# An antibody Fv against NusB from Legionella pneumophila

The Fv covers a mostly helical surface of the transcription antitermination protein NusB. The N-terminal helical stretch presents lysines and arginines, followed by a more hydrophobic patch. A loop with mixed charges and a helix nearer the C-terminus complete the site.

NusB sequence: MEKQSIRGKRRARKFALQALYQWLMSGTDLHEIEAQFRTINNMDKVDGEYFCRLLYGIPTHVEALEASLLPYLDREINALNPIELTVLRIGSFELFHCPEIPYKVILDESVSLTKEFGSQEGYRYVNGVLNNLAKQVRSVEVSLDNE

Starting Fv: VH: EVQLVESGGGLVQPGGSLRLSCAASGFDIDFYEMNWVRQAPGKGLEWVGEIWRYASEYTTHYAESVKGRFTISRDDSKNSLYLQMNSLKTEDTAVYYCARLEDDSVYFFGIYYDTAPWGQGTTVTVSS VL: DIVMTQTPLSLSVTPGQPASISCKSSQSLVENDGDTYFNWVLQKPGQSPQRLIYEVSKRASGVPDRFSGSGSGTDFTLKISRVEAEDVGVYYCMQDVGKTTFGQGTKLEIK

Structure prediction before any mutation:
């Protein structure tokens, strides 16, 4: 059970990355994006509820998420690699709105997405930004881990 | 090209030890649980064990036939999987495969992630 | 551990004729998410195993449509509608609910 739940959420993050990247680049309606994804892709092993949580939750919170990331960025939002920006939006959403997921898992999954789909060195940047954000948003959890 | 290559097999006496390696190329193993599967001469496939990802603290599970004697490890920086075999018995004689058993066959950003790969195997013979 | 029992263990088929292989699990392979973690694997002579069918009925990439899988819960079937010479090998059922286990294998030969 735990094994398949972990796989399901990993796949949900991969599909949410692609769907939210489409939303960023095209502005296509989210319901249309979801419908296209379910038609084209094998979604059988994907955590569909978690996929939708990311797909619909992130656009609703995007301004707040970016405001929270801003102190830790080394450049303007519009200068970020679009894949890395989308990963940062997912990671920050999970840090703020998915307290059931440990911060270390969120960071590791974000690094993995960036290694696979982002720029060659982008995973280091994403890791640094989300680590700093986690220290603030998940301060108790981070302090206990460092003990 | 997605590929798994096992090495380290050979002849060893009962009670001995041997360490197998599995080198992955064409994909990054740190995204996946990895598995060892064996096949005794003229017999069927037998799962040996698995190791999960870093996010799952590299949790391992073993078949009862090898529990306590075999240890699976991985080095994600070398894209490699290992099987340490101790207290070997004649019934451990087999071809050993490393495998990614999870099927992740989807199109994603124009990249096709295909079927679960198996290595070509390495032969372990436990004999006096 | 979940025991997977295949029948028959050996099958000799005239080319062009259908073949059917059964696999029974000692417990349900349906998880709480509603999915069934059951697969078929083929090992052709002299080759490593390869995934044939996943999620009971879905063909892996490159698998011809003469292969079909069916079943539910504890009872699963692999059918080949028209056996060809290239289909020879050993067919294994496999579950991935808990610790992975395989059936004993079914050797398919051409008469």
């Amino acid at each position: 059970m735990e094994k398949q739940s972990i796989r399901g959420k990993r796949r949900a993050r991969k599909f949410a990355l692609q769907a939210l990247y489409q939303w960023l680049m095209s502005g296509t309606d989210l319901h249309e994006i979801e419908a296209q994804f379910r038609t084209i892709n094998n979604m059988d092993k994907v955590d569909g509820e978690y996929f939708c949580r990311l797909l619909y939750g992130i656009p609703t919170h995007v301004e707040a998420l970016e405001a929270s990331l801003l102190p830790y960025l080394d450049r303007e939002i519009n200068a970020l690699n679009p894949i890395e920006l989308t990963v940062l939006r997912i990671g920050s959403f999970e840090l703020f709105h998915c307290p059931e997921i440990p911060y270390k898992v969120i960071l590791d999954e974000s690094v993995s997405l960036t290694k696979e789909f982002g720029s060659q060195e982008g995973y280091r940047y994403v890791n640094g930004v989300l680590n700093n954000l986690a220290k603030q948003v998940r301060s108790v959890e981070v302090s206990l881990d460092n003990e | 090209e997605v590929q798994l290559v096992e090495s380290g097999g050979g002849l060893v006496q009962p009670g001995g030890s041997l360490r197998l390696s599995c080198a992955a190329s064409g994909f990054d193993i740190d995204f996946y649980e990895m598995n060892w599967v064996r096949q005794a001469p003229g017999k069927g496939l037998e799962w040996v064990g698995e190791i999960w990802r870093y996010a799952s603290e590299y949790t391992t599970h073993y078949a009862e036939s090898v529990k306590g004697r075999f240890t699976i490890s991985r080095d994600d920086s070398k894209n490699s999987l290992y099987l340490q075999m101790n207290s070997l018995k004649t019934e451990d004689t087999a071809v050993y495969y490393c495998a990614r058993l999870e099927d992740d066959s989807v199109y994603f950003f124009g990249i096709y992630y295909d079927t679960a790969p198996w290595g070509q195997g390495t032969t372990v013979t436990v004999s006096s | 551990d979940i025991v997977m029992t295949q029948t028959p263990l050996s099958l000799s088929v005239t080319p062009g004729q259908p073949a059917s292989i059964s696999c029974k699990s000692s417990q349900s392979l349906v998880e709480n998410d509603g999915d069934t973690y059951f697969n078929w694997v083929l090992q052709k002579p002299g080759q490593s195993p390869q995934r044939l069918i996943y999620e009971v009925s879905k063909r892996a990439s490159g698998v011809p449509d003469r292969f079909s899988g069916s079943g539910s819960g504890t009872d699963f079937t692999l059918k080949i509608s028209r056996v060809e010479a290239e289909d020879v090998g050993v067919y294994y059922c496999m579950q991935d609910v808990g610790k992975t286990t395989f059936g004993q294998g079914t050797k398919l030969e051409i008469k």

All structures and binding outcomes here are computed predictions, not measurements. Numbering is sequential along each chain and follows no antibody scheme. Binder residues are marked VH or VL, and unmarked residues belong to NusB. Each trial is made from, and compared with, the best design so far, called the baseline.

## CDR-H3 and the hydrophobic patch

Trial 1 is VH F108L + I111K. VH Phe108 rests against Lys14, Gln18 and Phe117, while VH Ile111 has no persistent contact with NusB. The design ranks about the same, so the baseline stays. VH Leu108 keeps those partners and adds Phe15, and VH Lys111 only grazes Glu116. Leucine seems able to supply much the same packing as the ring.

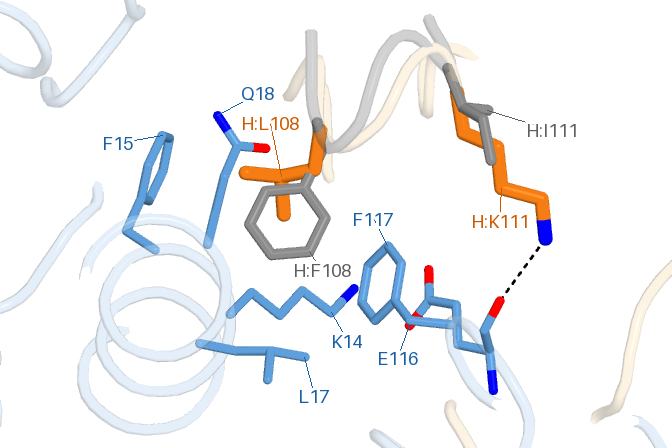
VH F108L + I111K near Lys14, Phe15, Gln18, Glu116 and Phe117, with old side chains gray, new ones orange and target residues blue. The close-ups each come from a single predicted structure, whose polar contacts are dashed; a bond that most other predictions lack is treated as absent in the text.

Trial 2 makes the replacements VH Y107E + F109R. VH Tyr107 brushes Phe15, Gln18 and Asn41. VH Phe109 nestles among Leu17, Gln18, Tyr21, Ile83 and Phe117, with a backbone hydrogen bond to Gln18. The pair ranks worse, and the Fv cannot be placed reliably. A plausible cause is the cost of putting a charged arginine among largely nonpolar neighbours, though the glutamate may contribute.

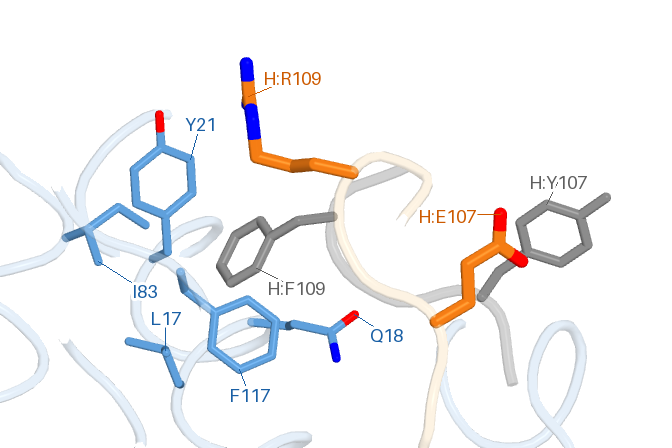
VH Y107E + F109R with Leu17, Gln18, Tyr21, Ile83 and Phe117.

## Around the N-terminal helix

Trial 3, VL T36S + V97I, changes residues in CDR-L1 and CDR-L3 that make no lasting contact with the target. It ranks better, and both replacements enter the baseline. VL Ile97 forms a backbone hydrogen bond to Gln4, and VL Ser36 lightly touches Lys45. Since an isoleucine side chain cannot hydrogen-bond, the gain may reflect a small shift in how the loops sit.

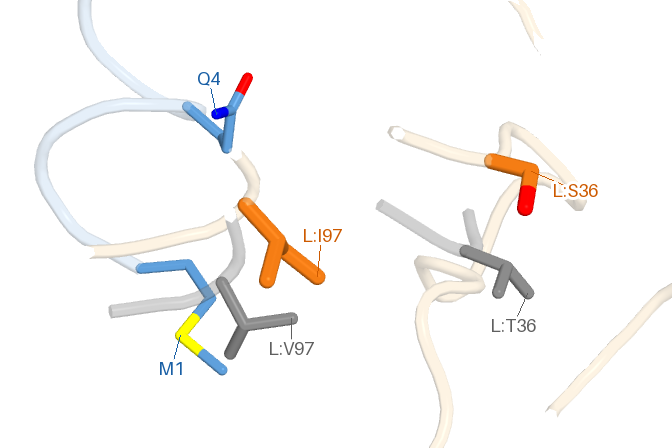
VL T36S + V97I with Met1 and Gln4.

In trial 4, VH S56D + V106M, the old CDR-H2 serine skims Ile6 and the CDR-H3 valine lies against Phe15. The result ranks better and becomes the baseline. VH Asp56 forms a salt bridge with Arg10, although it also approaches the like-charged Glu109. VH Met106 reaches Arg11 and Lys45 as well as Phe15. Its long, flexible side chain probably suits the aliphatic stems of these basic residues, but either replacement could account for the gain.

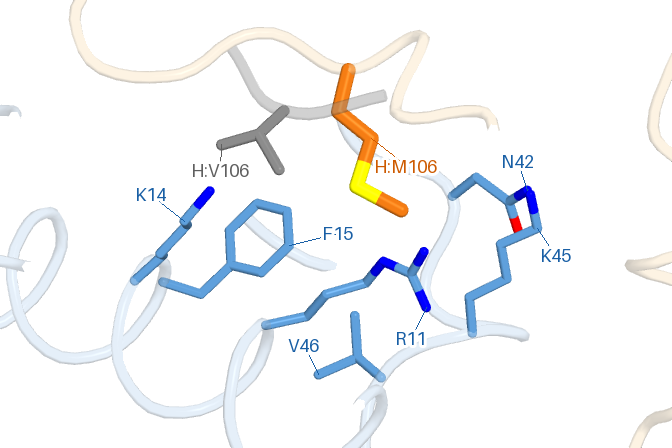
VH V106M among Arg11, Lys14, Phe15 and Lys45.

## Across the two helices and the adjoining loop

Trial 5 tests VH F31Y + F108N. VH Phe31 in CDR-H1 leans on Lys115 and Glu116, and VH Phe108 now contacts Lys14, Phe15 and Phe117. This design ranks far worse, with no dependable binding geometry. Given that leucine is tolerated at VH position 108, the small polar asparagine may remove needed hydrophobic packing. An effect of the tyrosine hydroxyl cannot be excluded.

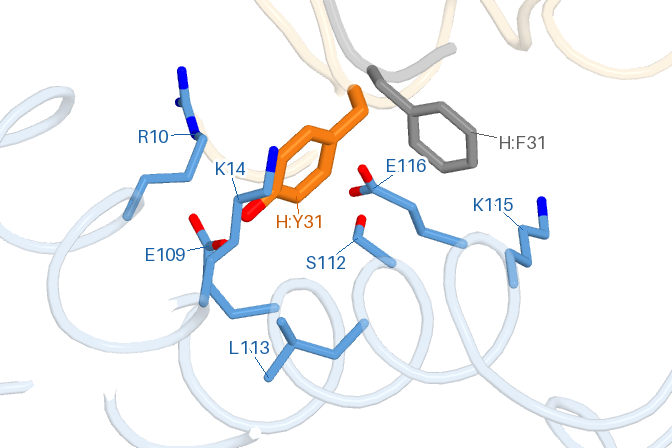
VH F31Y near Arg10, Ser112, Lys115 and Glu116.

Trial 6 combines VH E102W + VL I97H. VH Glu102 in CDR-H3 forms salt bridges with Arg7, Arg10 and Arg11, while VL Ile97 has packing and a backbone hydrogen bond with Gln4. The combination ranks worse. VH Trp102 keeps only marginal contact with Arg7, as does VL His97 with Gln4. The arginine cluster probably needs a countercharge, which the bulky neutral ring cannot provide.

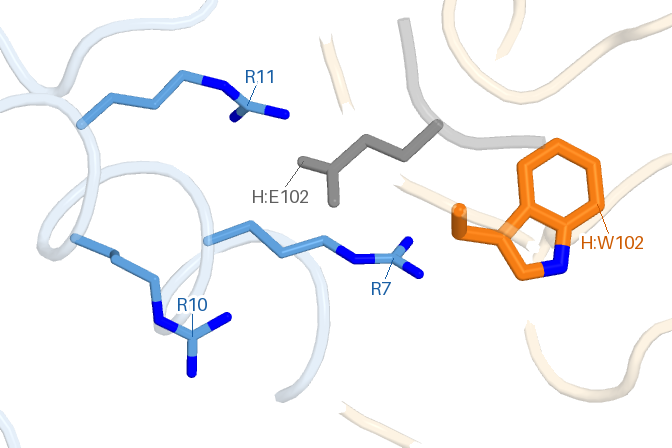
VH E102W beside Arg7, Arg10 and Arg11.

Trial 7 is VH D103I + F109M. VH Asp103 makes a backbone hydrogen bond to Lys45, and VH Phe109 occupies the hydrophobic patch. The variant ranks worse. VH Ile103 merely grazes Arg11 and Lys45. VH Met109 retains Tyr21 and the bond to Gln18 but gives up Leu17, Ile83 and Phe117. Together with trial 2, this suggests that the patch favors the broad shape of phenylalanine as well as its hydrophobicity.

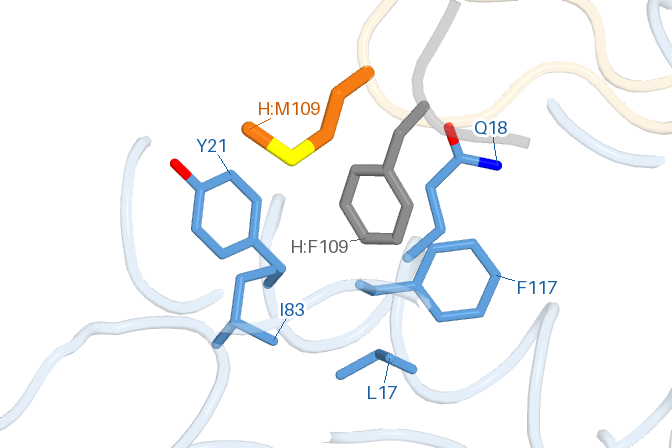
VH F109M with Leu17, Gln18, Tyr21, Ile83 and Phe117.

Trial 8 introduces VH R53T + VL D96W. VH Arg53 pairs with Glu109 while lying against the like-charged Arg10. VL Asp96 forms salt bridges with Lys3 and Arg7, plus a backbone hydrogen bond to Arg7. The design ranks far worse and yields no trustworthy model of the complex. Any relief of repulsion near Arg10 is presumably outweighed by the lost charge pairs or the bulk of tryptophan.

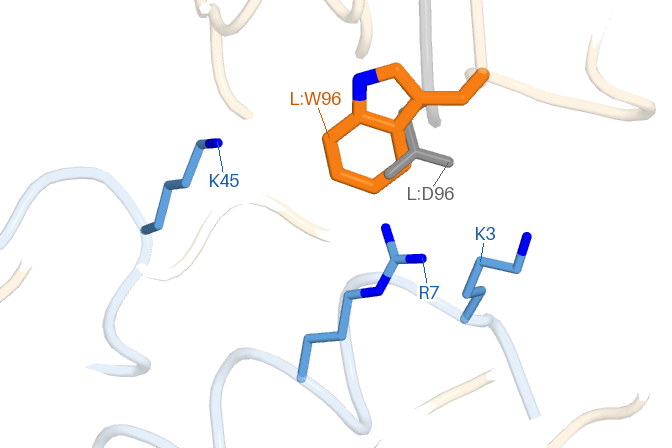
VL D96W with Lys3, Arg7 and Lys45.

Trial 9 makes VH D104Y + VL Y37F. VH Asp104 has a salt bridge with Arg11. VL Tyr37 hydrogen-bonds to the same arginine and contacts Gln4, Arg7 and Lys45. Together the replacements rank worse. VH Tyr104 lies against Arg11 and Lys45 and bonds to the Asn42 backbone, while VL Phe37 keeps Gln4 and Lys45. The new contacts apparently do not repay the loss of polar partners for Arg11, or of the nearby salt bridge from VH Glu102 to Arg7.

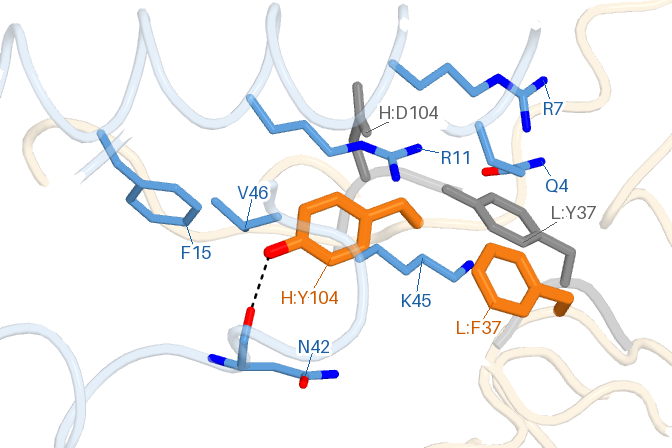
VH D104Y + VL Y37F near Gln4, Arg7, Arg11, Asn42 and Lys45.

## The flanks and centre of the site

Trial 10 is VH Y54F + VL D33K. VH Tyr54 in CDR-H2 rests on Asp108, and VL Asp33 in CDR-L1 just reaches Asp44. This design ranks far better, and both replacements are carried forward. VH Phe54 extends its packing to Val111 and Ser112, and VL Lys33 forms a salt bridge with Asp44. Elsewhere, VH Asp103 gains a salt bridge with Lys45. Losing the hydroxyl may let the ring settle closer, while the charge reversal likely turns repulsion into attraction. The trial does not separate these effects.

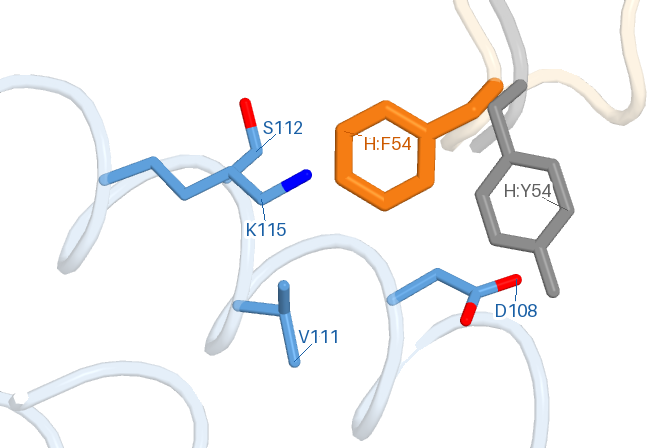
VH Y54F beside Asp108, Val111, Ser112 and Lys115.

Trial 11, VH F54L + Y107P, replaces that ring on Asp108, Val111 and Ser112. It also removes VH Tyr107, which now touches Ile40 and has a backbone hydrogen bond to Asn41. The result ranks far worse. VH Leu54 scarcely reaches Asp108, and VH Pro107 only brushes Gln18. Leucine may lack the flat surface needed against the helix. Proline, which has no amide hydrogen and restricts the backbone, may distort CDR-H3.

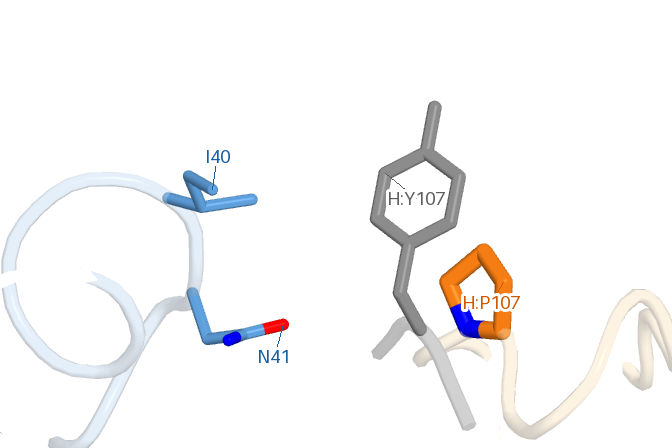
VH Y107P next to Ile40 and Asn41.

Trial 12 tests VH F31L + E102Y. VH Phe31 contacts Lys115 and Glu116, and VH Glu102 bridges Arg7, Arg10 and Arg11. The pair ranks worse. VH Leu31 shifts to Ser112, while VH Tyr102 lies against Arg7 and hydrogen-bonds to Arg11. As in trial 6, a neutral aromatic seems a poor substitute for the carboxylate, although a second replacement accompanies it both times.

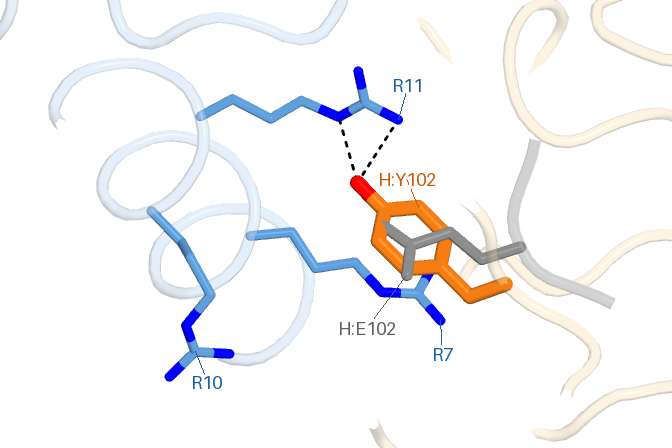
VH E102Y with Arg7, Arg10 and Arg11.

Trial 13 combines VH M106I + VL K33G. The methionine spans Arg11, Phe15 and Lys45, and the lysine pairs with Asp44. The variant ranks worse. VH Ile106 retains only Arg11, and VL Gly33 loses regular contact with NusB. Reach probably matters at both positions, since branched isoleucine is shorter than methionine and glycine offers neither length nor charge.

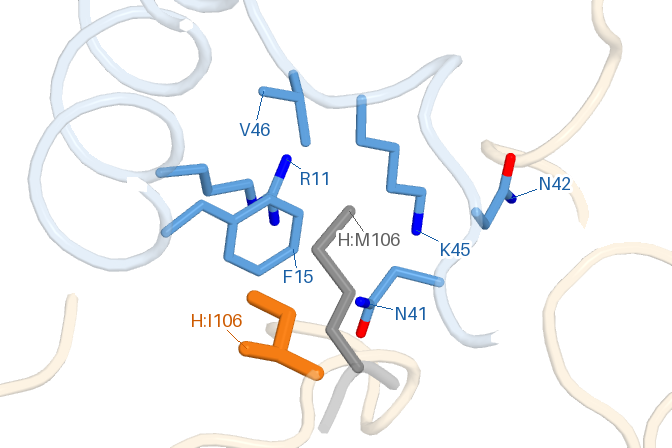
VH M106I near Arg11, Phe15, Asn42 and Lys45.

Trial 14 is VH A55P + VL S36A. VH Ala55 sits against Asp108 and Glu109, while VL Ser36 touches Lys45 and makes a backbone hydrogen bond to it. The ranking is essentially unchanged, and the baseline stays. Both new residues preserve the packing, although that hydrogen bond disappears, as does the salt bridge from VH Arg53 to Glu109. These positions appear to tolerate other compact side chains.

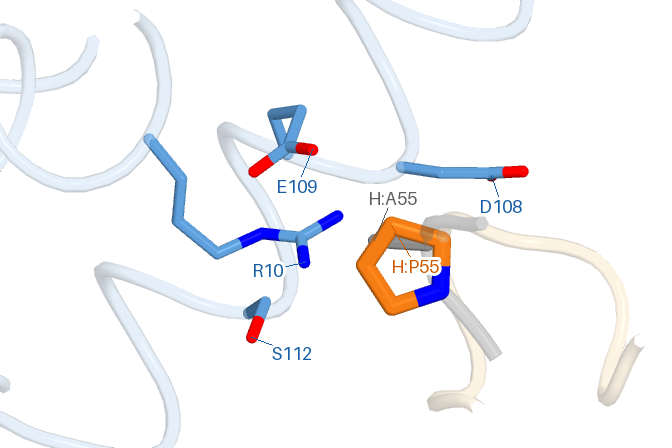
VH A55P with Arg10, Asp108, Glu109 and Ser112.

## The whole interface

The best design is the one from trial 10, which ranks far better than the start and has a confidently predicted interface. It carries VH Y54F + S56D + V106M and VL D33K + T36S + V97I.

Final Fv: VH: EVQLVESGGGLVQPGGSLRLSCAASGFDIDFYEMNWVRQAPGKGLEWVGEIWRFADEYTTHYAESVKGRFTISRDDSKNSLYLQMNSLKTEDTAVYYCARLEDDSMYFFGIYYDTAPWGQGTTVTVSS VL: DIVMTQTPLSLSVTPGQPASISCKSSQSLVENKGDSYFNWVLQKPGQSPQRLIYEVSKRASGVPDRFSGSGSGTDFTLKISRVEAEDVGVYYCMQDIGKTTFGQGTKLEIK

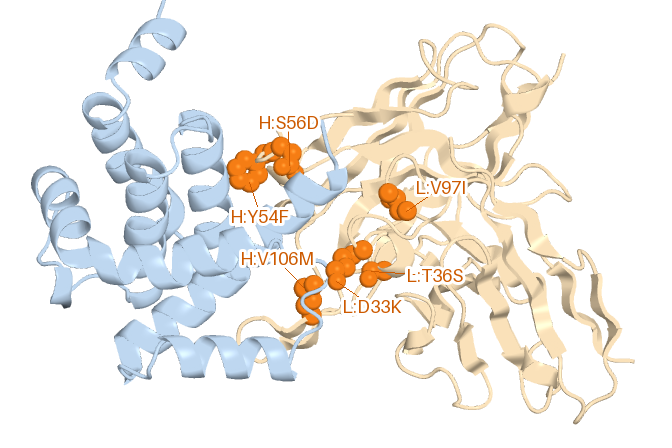
The final complex, with NusB pale blue, the Fv pale orange and side chains that differ from the start as orange spheres.

The predictions favor acidic side chains facing the basic N-terminal helix. VH Glu102 is central, supported by VH Glu33, VH Glu50, VH Asp104 and VL Asp96. The adjoining loop calls for both signs of charge, with VL Lys33 opposite Asp44 and with VH Asp103 and VL Glu55 beside Lys45.

For packing, they favor phenylalanine at VH position 109 in the hydrophobic patch and at VH position 54 against Val111 and Ser112. VH position 108 appears to need a sizeable nonpolar residue, either phenylalanine or leucine, and VH position 106 a long, flexible one.

They argue against trading the central acids for aromatics, putting polar or charged residues into the hydrophobic patch, shortening side chains that reach across the interface, and placing proline at VH position 107. Because every trial changes two residues, these preferences for single positions remain inferences.